# Mutations in an antibody Fv designed against galectin-12

The target is a galectin domain of human galectin-12. The site spans β-strands and adjoining loops, where basic side chains lie among small nonpolar patches and accessible backbone groups.

Target sequence: CSHALPQGLSPGQVIIVRGLVLQEPKHFTVSLRDQAAHAPVTLRASFADRTLAWISRWGQKKLISAPFLFYPQRFFEVLLLFQEGGLKLALNGQGLGATSMNQQALEQLRELRISGSVQLYCVHS

Starting Fv: VH: QVQLVQSGAEVKKPGASVKVSCKAFGYTSPDDFDHWVRQAPGQGLEWVGWIFQDNGGTNYAQKFQGRVTMTRDTSISTAYMELSRLRSDDTAVYYCARETADLTGADIWGQGTMVTVSS VL: DIQMTQSPSSVSASVGDRVTIACRASESISNYLNWYQQRPGKAPQLLIYAASNLQSGVPSRFSGSGSGTDFTLTINSLQPEDFATYYCQQYDGSSYTFGGGTKLEIK

Structure prediction before any mutation:
Amino acid sequence: CSHALPQGLSPGQVIIVRGLVLQEPKHFTVSLRDQAAHAPVTLRASFADRTLAWISRWGQKKLISAPFLFYPQRFFEVLLLFQEGGLKLALNGQGLGATSMNQQALEQLRELRISGSVQLYCVHS
Amino acid sequence: QVQLVQSGAEVKKPGASVKVSCKAFGYTSPDDFDHWVRQAPGQGLEWVGWIFQDNGGTNYAQKFQGRVTMTRDTSISTAYMELSRLRSDDTAVYYCARETADLTGADIWGQGTMVTVSS
Amino acid sequence: DIQMTQSPSSVSASVGDRVTIACRASESISNYLNWYQQRPGKAPQLLIYAASNLQSGVPSRFSGSGSGTDFTLTINSLQPEDFATYYCQQYDGSSYTFGGGTKLEIK
Repeated sequence: CSHALPQGLSPGQVIIVRGLVLQEPKHFTVSLRDQAAHAPVTLRASFADRTLAWISRWGQKKLISAPFLFYPQRFFEVLLLFQEGGLKLALNGQGLGATSMNQQALEQLRELRISGSVQLYCVHS
Repeated sequence: QVQLVQSGAEVKKPGASVKVSCKAFGYTSPDDFDHWVRQAPGQGLEWVGWIFQDNGGTNYAQKFQGRVTMTRDTSISTAYMELSRLRSDDTAVYYCARETADLTGADIWGQGTMVTVSS
Repeated sequence: DIQMTQSPSSVSASVGDRVTIACRASESISNYLNWYQQRPGKAPQLLIYAASNLQSGVPSRFSGSGSGTDFTLTINSLQPEDFATYYCQQYDGSSYTFGGGTKLEIK
């Protein structure tokens, strides 16, 4: 599943993803990709050990030290807040972490891609 | 079921390089990491590094920075580890291991590739 | 890098015994710790993930506990096939490191 970002992103913008975790979830990802399909940031949720990770396009992986609040057959709302110098993540209104991304990289983003063990109802930007 | 099959044993002289391959059979995901882990005879396990399948990005243990290069060819589901400027203490079995996106630890291992460095 | 210290380095035990292996991290790793079993001449196999969860197909005589810096693998009622080397491994994201291993030998 993908959602176009024809003008990229700038500070103050918000993306809201609403969906449902499937019955036997394995993993899902939310990635932001530029026109060349490079993903400067990916959020990965892994259900077997209940971990959240930020993954950069250079392969760096950082575990998010926050509660894993995704559950089988439960609705969720992920909010991505874009700020000068970075991106913040919230789940159901609760802040879960942040990662750095420069303004030029934000403006070059063209696609939000979501895949894995979720069903999407709404992507609002 | 994913199965990892590695290339065969290698004998090398000091100063040479070796490239070990690891081919995946079965389901794979671009969200997986491939790890390389080595074990010298009679010794413990030592992590060498990982490569992320989606973007080819790598992270190497400090000890191997500058001597190791990890790559992958997604079209044939194969990961590679190349170690250069070999020394006798690089003699070891080299394993590839798959960290599936479903579980952050490495849960699927190749059979190992013996690399012997002798003068 | 996070250092992992295993103890003891070896243990001699009999079939039916209860064996406990310890692993300590140099800084908190929450519960991001795996245990592996390696039989002679074989690749390691995952036994326990996230400190306490048994991997599919692992007998219930294996258990893991701990969080933060101190972790324990316990084998109840040791069986002949359990004679192997055991490794803990942290997966805190920036790098992976293994403990030095614990060799379990038959008495």

All structures and binding effects described here come from computation rather than measurement. Numbering is sequential along each chain. Binder residues are labelled heavy or light, and unlabelled residues belong to the target. Each variant is built on and compared with the template, the best design so far.

## Heavy D54E and light G93N

Heavy D54 in CDR-H2 forms a salt bridge with R33, while light G93 in CDR-L3 grazes K61. Our model estimates that the pair greatly diminishes binding. No reliable pose emerges. The longer glutamate may misalign the salt bridge, although this variant does not separate the mutations.

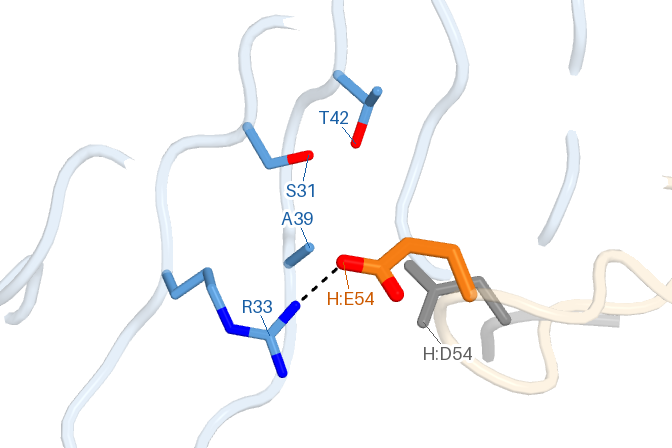
Heavy D54E with target S31, R33, A39 and T42 (old side chain gray, new orange, target residues blue). Each close-up shows one of several predicted models, with close polar atoms joined by dashes; only those that persist from model to model count as bonds in the text.

## Heavy L103Y and light G93N

Heavy L103 in CDR-H3 rests against A48 and D49, and light G93 skims K61. For binding to the target, the pair is predicted to be roughly neutral. Both replacements keep these contacts, suggesting room for larger side chains. The template is unchanged.

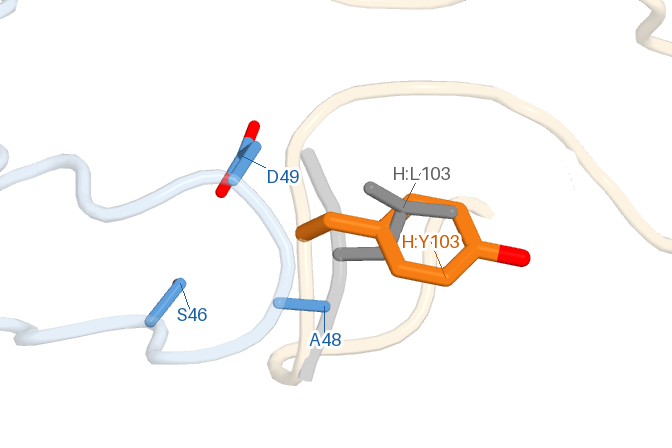
Heavy L103Y with target S46, A48 and D49.

## Light Y32L/S94W

Light Y32 in CDR-L1 covers T51 and L63, and light S94 brushes K61. With these mutations installed, the Fv is expected to prove an inferior binder. The leucine scarcely reaches either partner, and the tryptophan finds no stable contact. Looser packing or poorly accommodated bulk could be responsible.

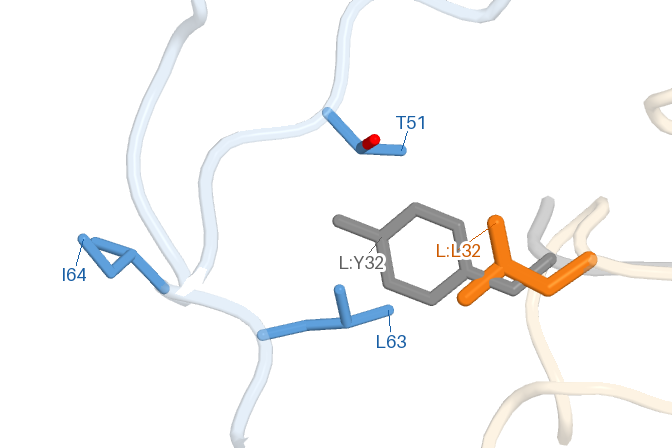
Light Y32L with target T51, L63 and I64.

## Heavy F33I/F52Y/T58A and light G93D

Heavy F33 in CDR-H1 lies against R44, I55 and K61, and heavy F52 against I55. Heavy T58 pairs backbones with W58, and light G93 grazes K61. Our model estimates that the combination sharply diminishes binding. The Fv cannot be placed with confidence, so contacts cannot identify the cause.

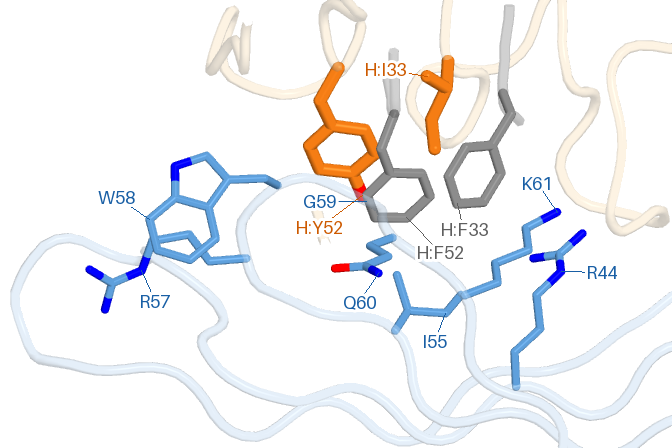
Heavy F33I/F52Y with target R44, I55, R57, W58, G59, Q60 and K61.

## Heavy D102L and light G93E

Heavy D102 touches K26, hydrogen-bonds to H27 and pairs backbones with A48; light G93 skims K61. For binding, the pair is predicted to be strongly detrimental. No dependable pose remains. Leucine's side chain cannot hydrogen-bond to H27, which may matter, though the glutamate could also contribute.

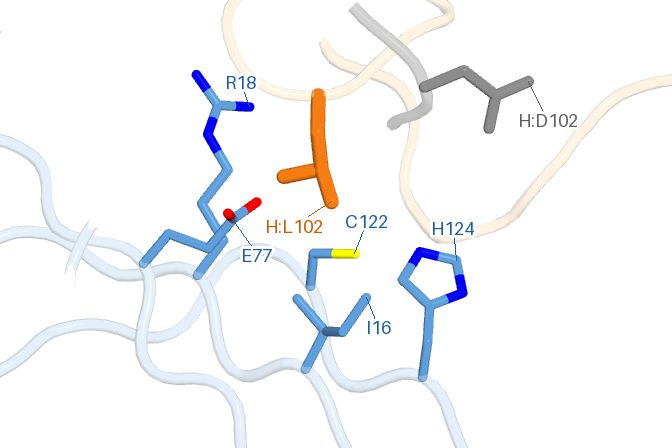
Heavy D102L with target I16, R18, E77, C122 and H124, the template overlaid on the variant's pose.

## Heavy D102R/L103K

Together, heavy D102 and heavy L103 engage K26, H27, A48 and D49. With both made basic, the Fv is expected to prove a weaker binder. It adopts another pose, in which the arginine bonds to the backbones of P11 and E84 and the lysine lies against E84. Positive charge near K26 may disfavor the original arrangement.

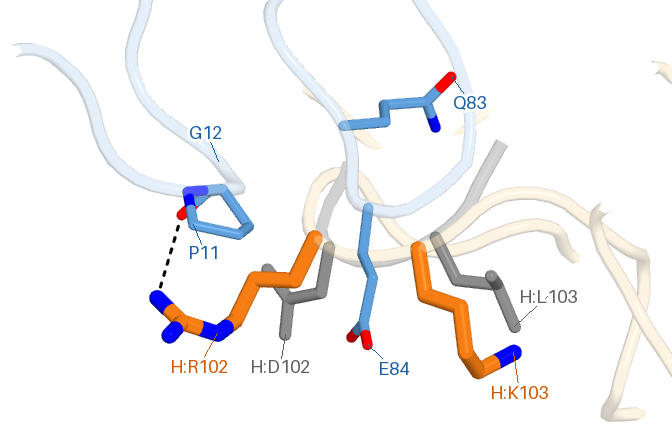
Heavy D102R/L103K with target P11, G12, Q83 and E84, the template overlaid on the variant's pose.

## Heavy G57K/T58Y

Heavy G57 skirts R57, W58 and G59, beside the backbone bond from heavy T58 to W58. Our model estimates that these mutations greatly diminish binding. The pose becomes uncertain. Two large side chains may crowd this close approach of CDR-H2.

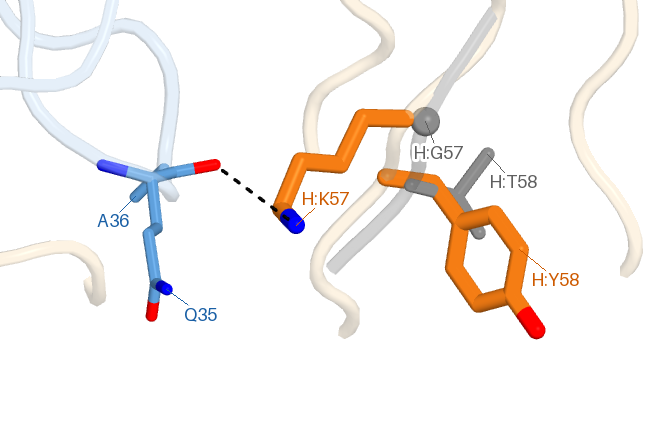
Heavy G57K/T58Y with target Q35 and A36, the template overlaid on the variant's pose.

## Heavy F33W/T104Q

Heavy F33 contacts R44, I55 and K61, while heavy T104 hydrogen-bonds to D49 and T51. For binding, the pair is computed to be about neutral, and it is not retained. The tryptophan adds a bond to the G59 backbone, and the glutamine adds bonds to R44 and K61. Heavy D31, however, loses packing with H27 and T29 and its bond to R44, possibly cancelling the gains.

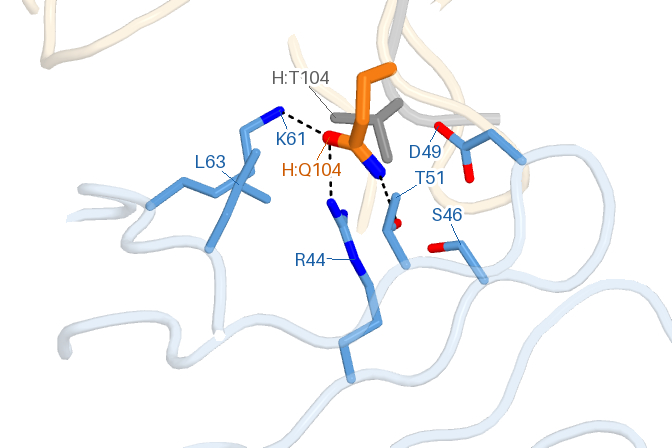
Heavy T104Q with target R44, S46, D49, T51, K61 and L63.

## Heavy F33I and light D92R

Heavy F33 spans R44, I55 and K61, whereas light D92 hardly reaches L63. With both mutations installed, the Fv is expected to prove a roughly equivalent binder, so the template stands. The isoleucine keeps only K61, and the arginine hydrogen-bonds to S65. New packing by heavy W50 and heavy F52 may help offset the missing ring.

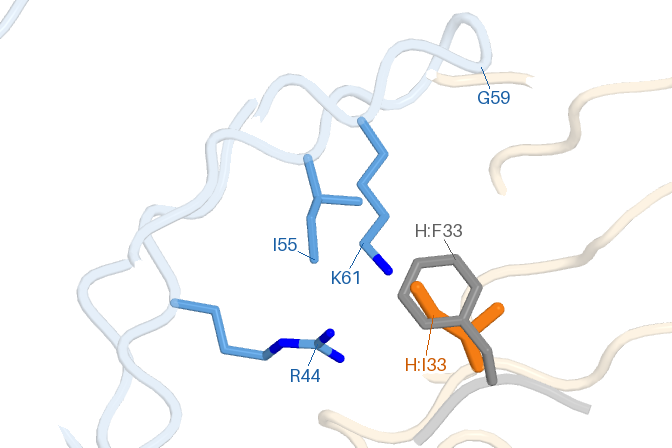
Heavy F33I with target R44, I55, G59 and K61.

## Heavy W50Q and light A50K

Heavy W50 bonds to the G59 backbone and leans on K61; light A50 in CDR-L2 grazes D49. Our model estimates that the pair boosts binding, and this variant becomes the template. The glutamine preserves the G59 bond, while the lysine lies along D49 and bonds to the backbones of D49 and R50. An amine reaching backbone carbonyls plausibly helps, but neither mutation is tested alone.

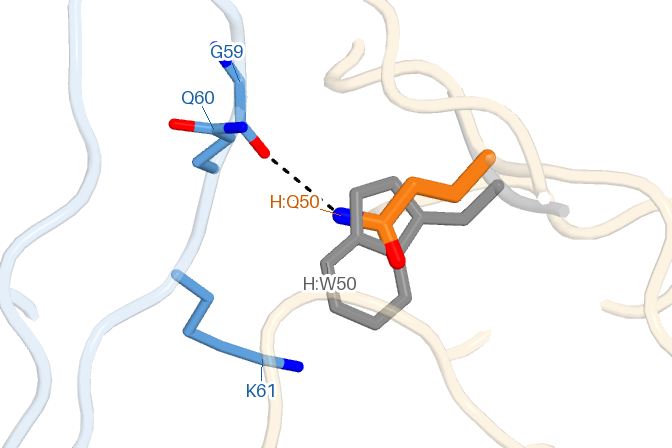
Heavy W50Q with target G59, Q60 and K61.

## Light D92R/G93N

Light D92 brushes L63, and light G93 now lacks a stable contact. For binding, the pair is predicted to be essentially neutral, and it is set aside. Both new residues stay peripheral, which may explain the result, although light S94 gains bonds to Q60 and the K61 backbone.

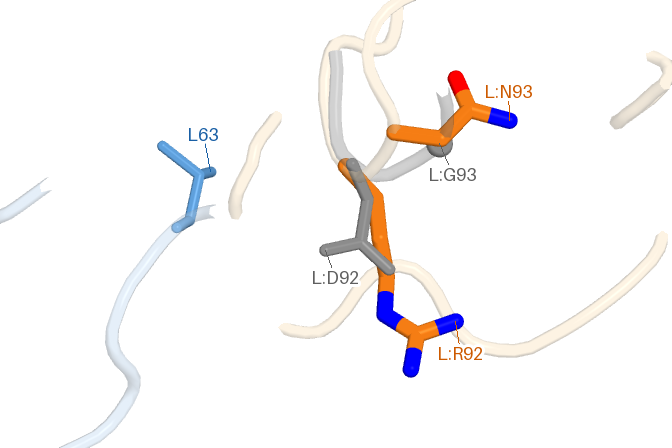
Light D92R/G93N with target L63.

## Heavy L103Y/G105P/A106M and light G93N

Of these positions, only heavy L103 makes steady contact, with A48 and D49. With all four mutations installed, the Fv is expected to prove a superior binder, and it becomes the template. The tyrosine keeps both contacts, the proline meets D49, and heavy T104 settles against D49 and T51. The asparagine skims K61, and the methionine has no lasting target contact.

Because heavy L103Y with light G93N appears neutral on the starting Fv, heavy G105P/A106M is the likelier source of the gain, perhaps by stiffening CDR-H3.

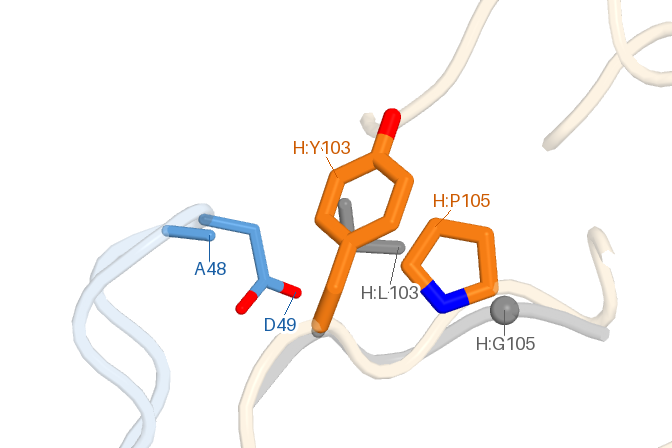
Heavy L103Y/G105P with target A48 and D49.

## Heavy N55L and light D92R

Heavy N55 bonds to the S56 and R57 backbones and rests on R57; light D92 has no steady partner. Our model estimates that the pair leaves binding about the same, and the template is kept. The leucine retains only the packing. The arginine bonds to the L63 backbone but sits against the similarly charged K62, so gains and losses may balance.

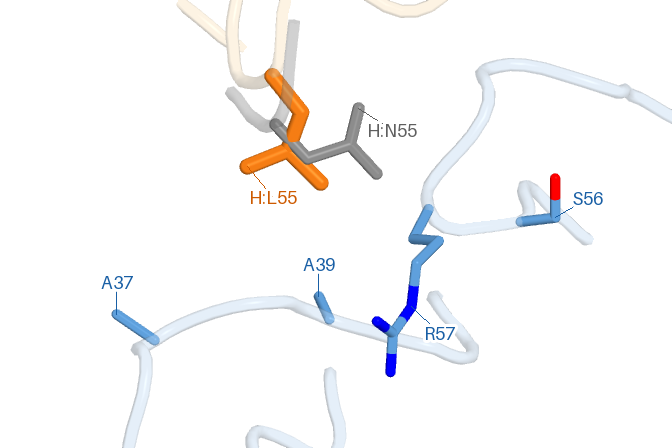
Heavy N55L with target A37, A39, S56 and R57.

## Heavy T58S and light Y32V

Heavy T58 pairs backbones with W58, and light Y32 now rests on L63 alone. For binding, the pair is predicted to be slightly beneficial, and both mutations enter the template. Those contacts persist, while light K50 gains a bond to T51 and light S94 one to the K61 backbone. Smaller side chains may let nearby residues settle closer.

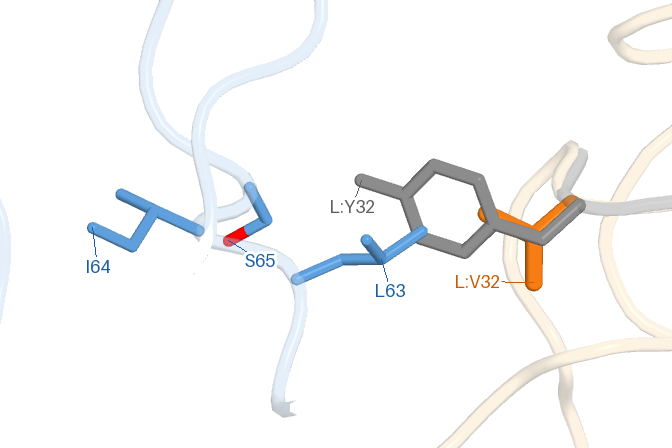
Light Y32V with target L63, I64 and S65.

## Heavy G57A/Y103F and light N31Y/Y96N

Heavy G57 skirts R57 to G59, heavy Y103 covers A48 and D49, light N31 has no stable partner, and light Y96 bonds to K61. With these mutations installed, the Fv is expected to prove a comparable binder, leaving the template unchanged. The alanine meets W58, the phenylalanine keeps its predecessor's contacts, and light Y31 engages S65. Light N96 releases K61 and heavy D31 releases H27, perhaps offsetting these additions.

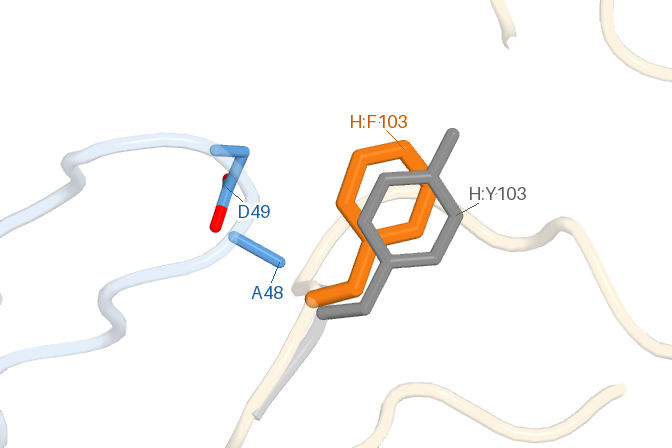
Heavy Y103F with target A48 and D49.

## Heavy D54E/G57A

Heavy D54 pairs with R33, and heavy G57 lightly contacts R57 to G59. Our model estimates that the mutations severely diminish binding. No reliable pose is found. Since the alanine is tolerated in the preceding variant, suspicion falls on the glutamate, which conserves charge but changes reach.

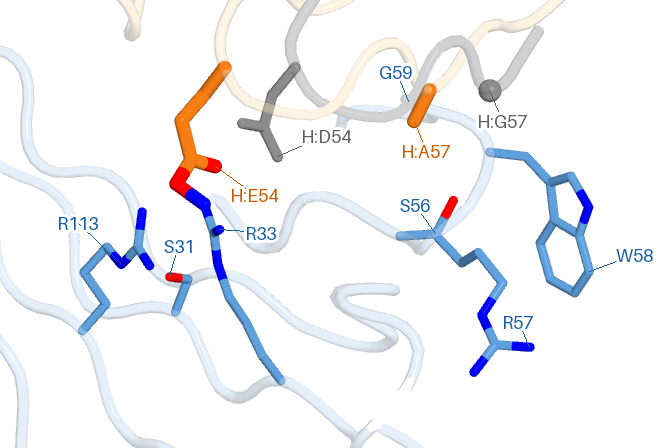
Heavy D54E/G57A with target S31, R33, S56, R57, W58, G59 and R113.

## Heavy D54Q/A101I/D102T and light S94Q

Heavy D54 engages R33, heavy A101 meets H27 and S46, heavy D102 contacts K26, H27 and A48, and light S94 holds Q60 and K61. For binding, the combination is predicted to be highly detrimental. The pose is unresolved. Removing two acids that face basic residues is a plausible cause, though added bulk may also matter.

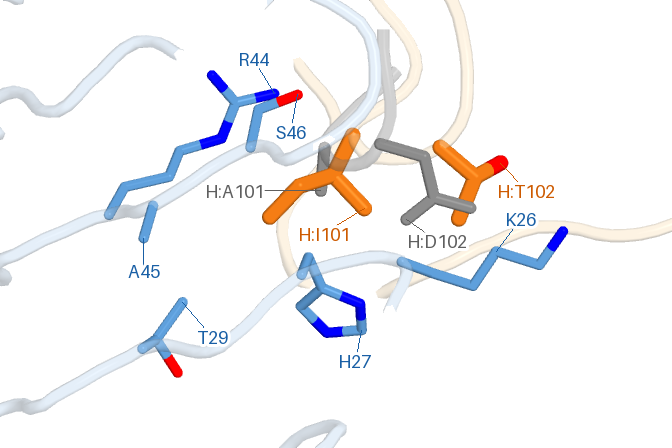
Heavy A101I/D102T with target K26, H27, T29, R44, A45 and S46.

## Heavy W50Q/T58S/L103Y/G105P/A106M and light Y32V/A50K/G93N

The best design overall carries these accumulated mutations. It is predicted to bind far better than the starting Fv, with a confidently modelled interface.

Final Fv: VH: QVQLVQSGAEVKKPGASVKVSCKAFGYTSPDDFDHWVRQAPGQGLEWVGQIFQDNGGSNYAQKFQGRVTMTRDTSISTAYMELSRLRSDDTAVYYCARETADYTPMDIWGQGTMVTVSS VL: DIQMTQSPSSVSASVGDRVTIACRASESISNVLNWYQQRPGKAPQLLIYKASNLQSGVPSRFSGSGSGTDFTLTINSLQPEDFATYYCQQYDNSSYTFGGGTKLEIK

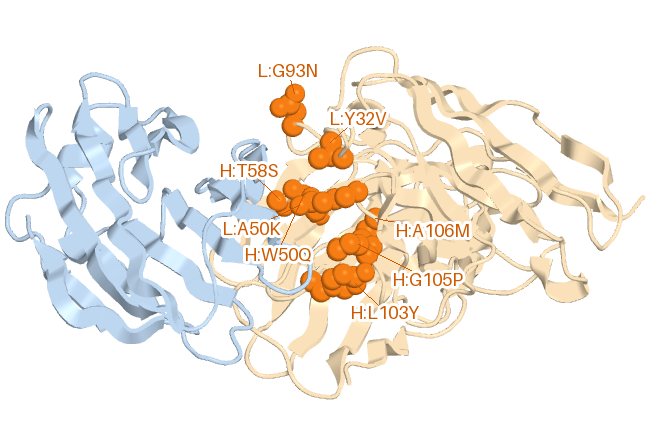
The final complex, with the target pale blue, the binder pale orange and side chains that differ from the start as orange spheres.

## What the predictions favor

The modelled interface rests on acids facing the target's basic and polar residues: heavy D54 at R33, heavy E99 at R44 and K61, heavy D102 at K26 and H27, and heavy D31 at H27. The predictions favor aspartate at heavy 54 and 102, since every variant replacing either fares worse, albeit always alongside other mutations. Heavy D31 and heavy E99 are never varied.

Around these acids, the predictions favor a large hydrophobic or aromatic residue at heavy 103 over A48 and D49, with proline and methionine together at heavy 105 and 106. Hydrogen-bond donors at heavy 50 and light 50, preferably glutamine paired with lysine, reach the target's backbone. Heavy F33 and heavy F52 cover I55, valine suffices at light 32 against L63, and light S94 holds the K61 backbone.

The predictions argue against lengthening heavy D54, making heavy 102 and 103 basic, or placing bulky residues at both heavy 57 and 58. Extra hydrogen bonds do not by themselves ensure a predicted gain, particularly when existing contacts are lost in exchange.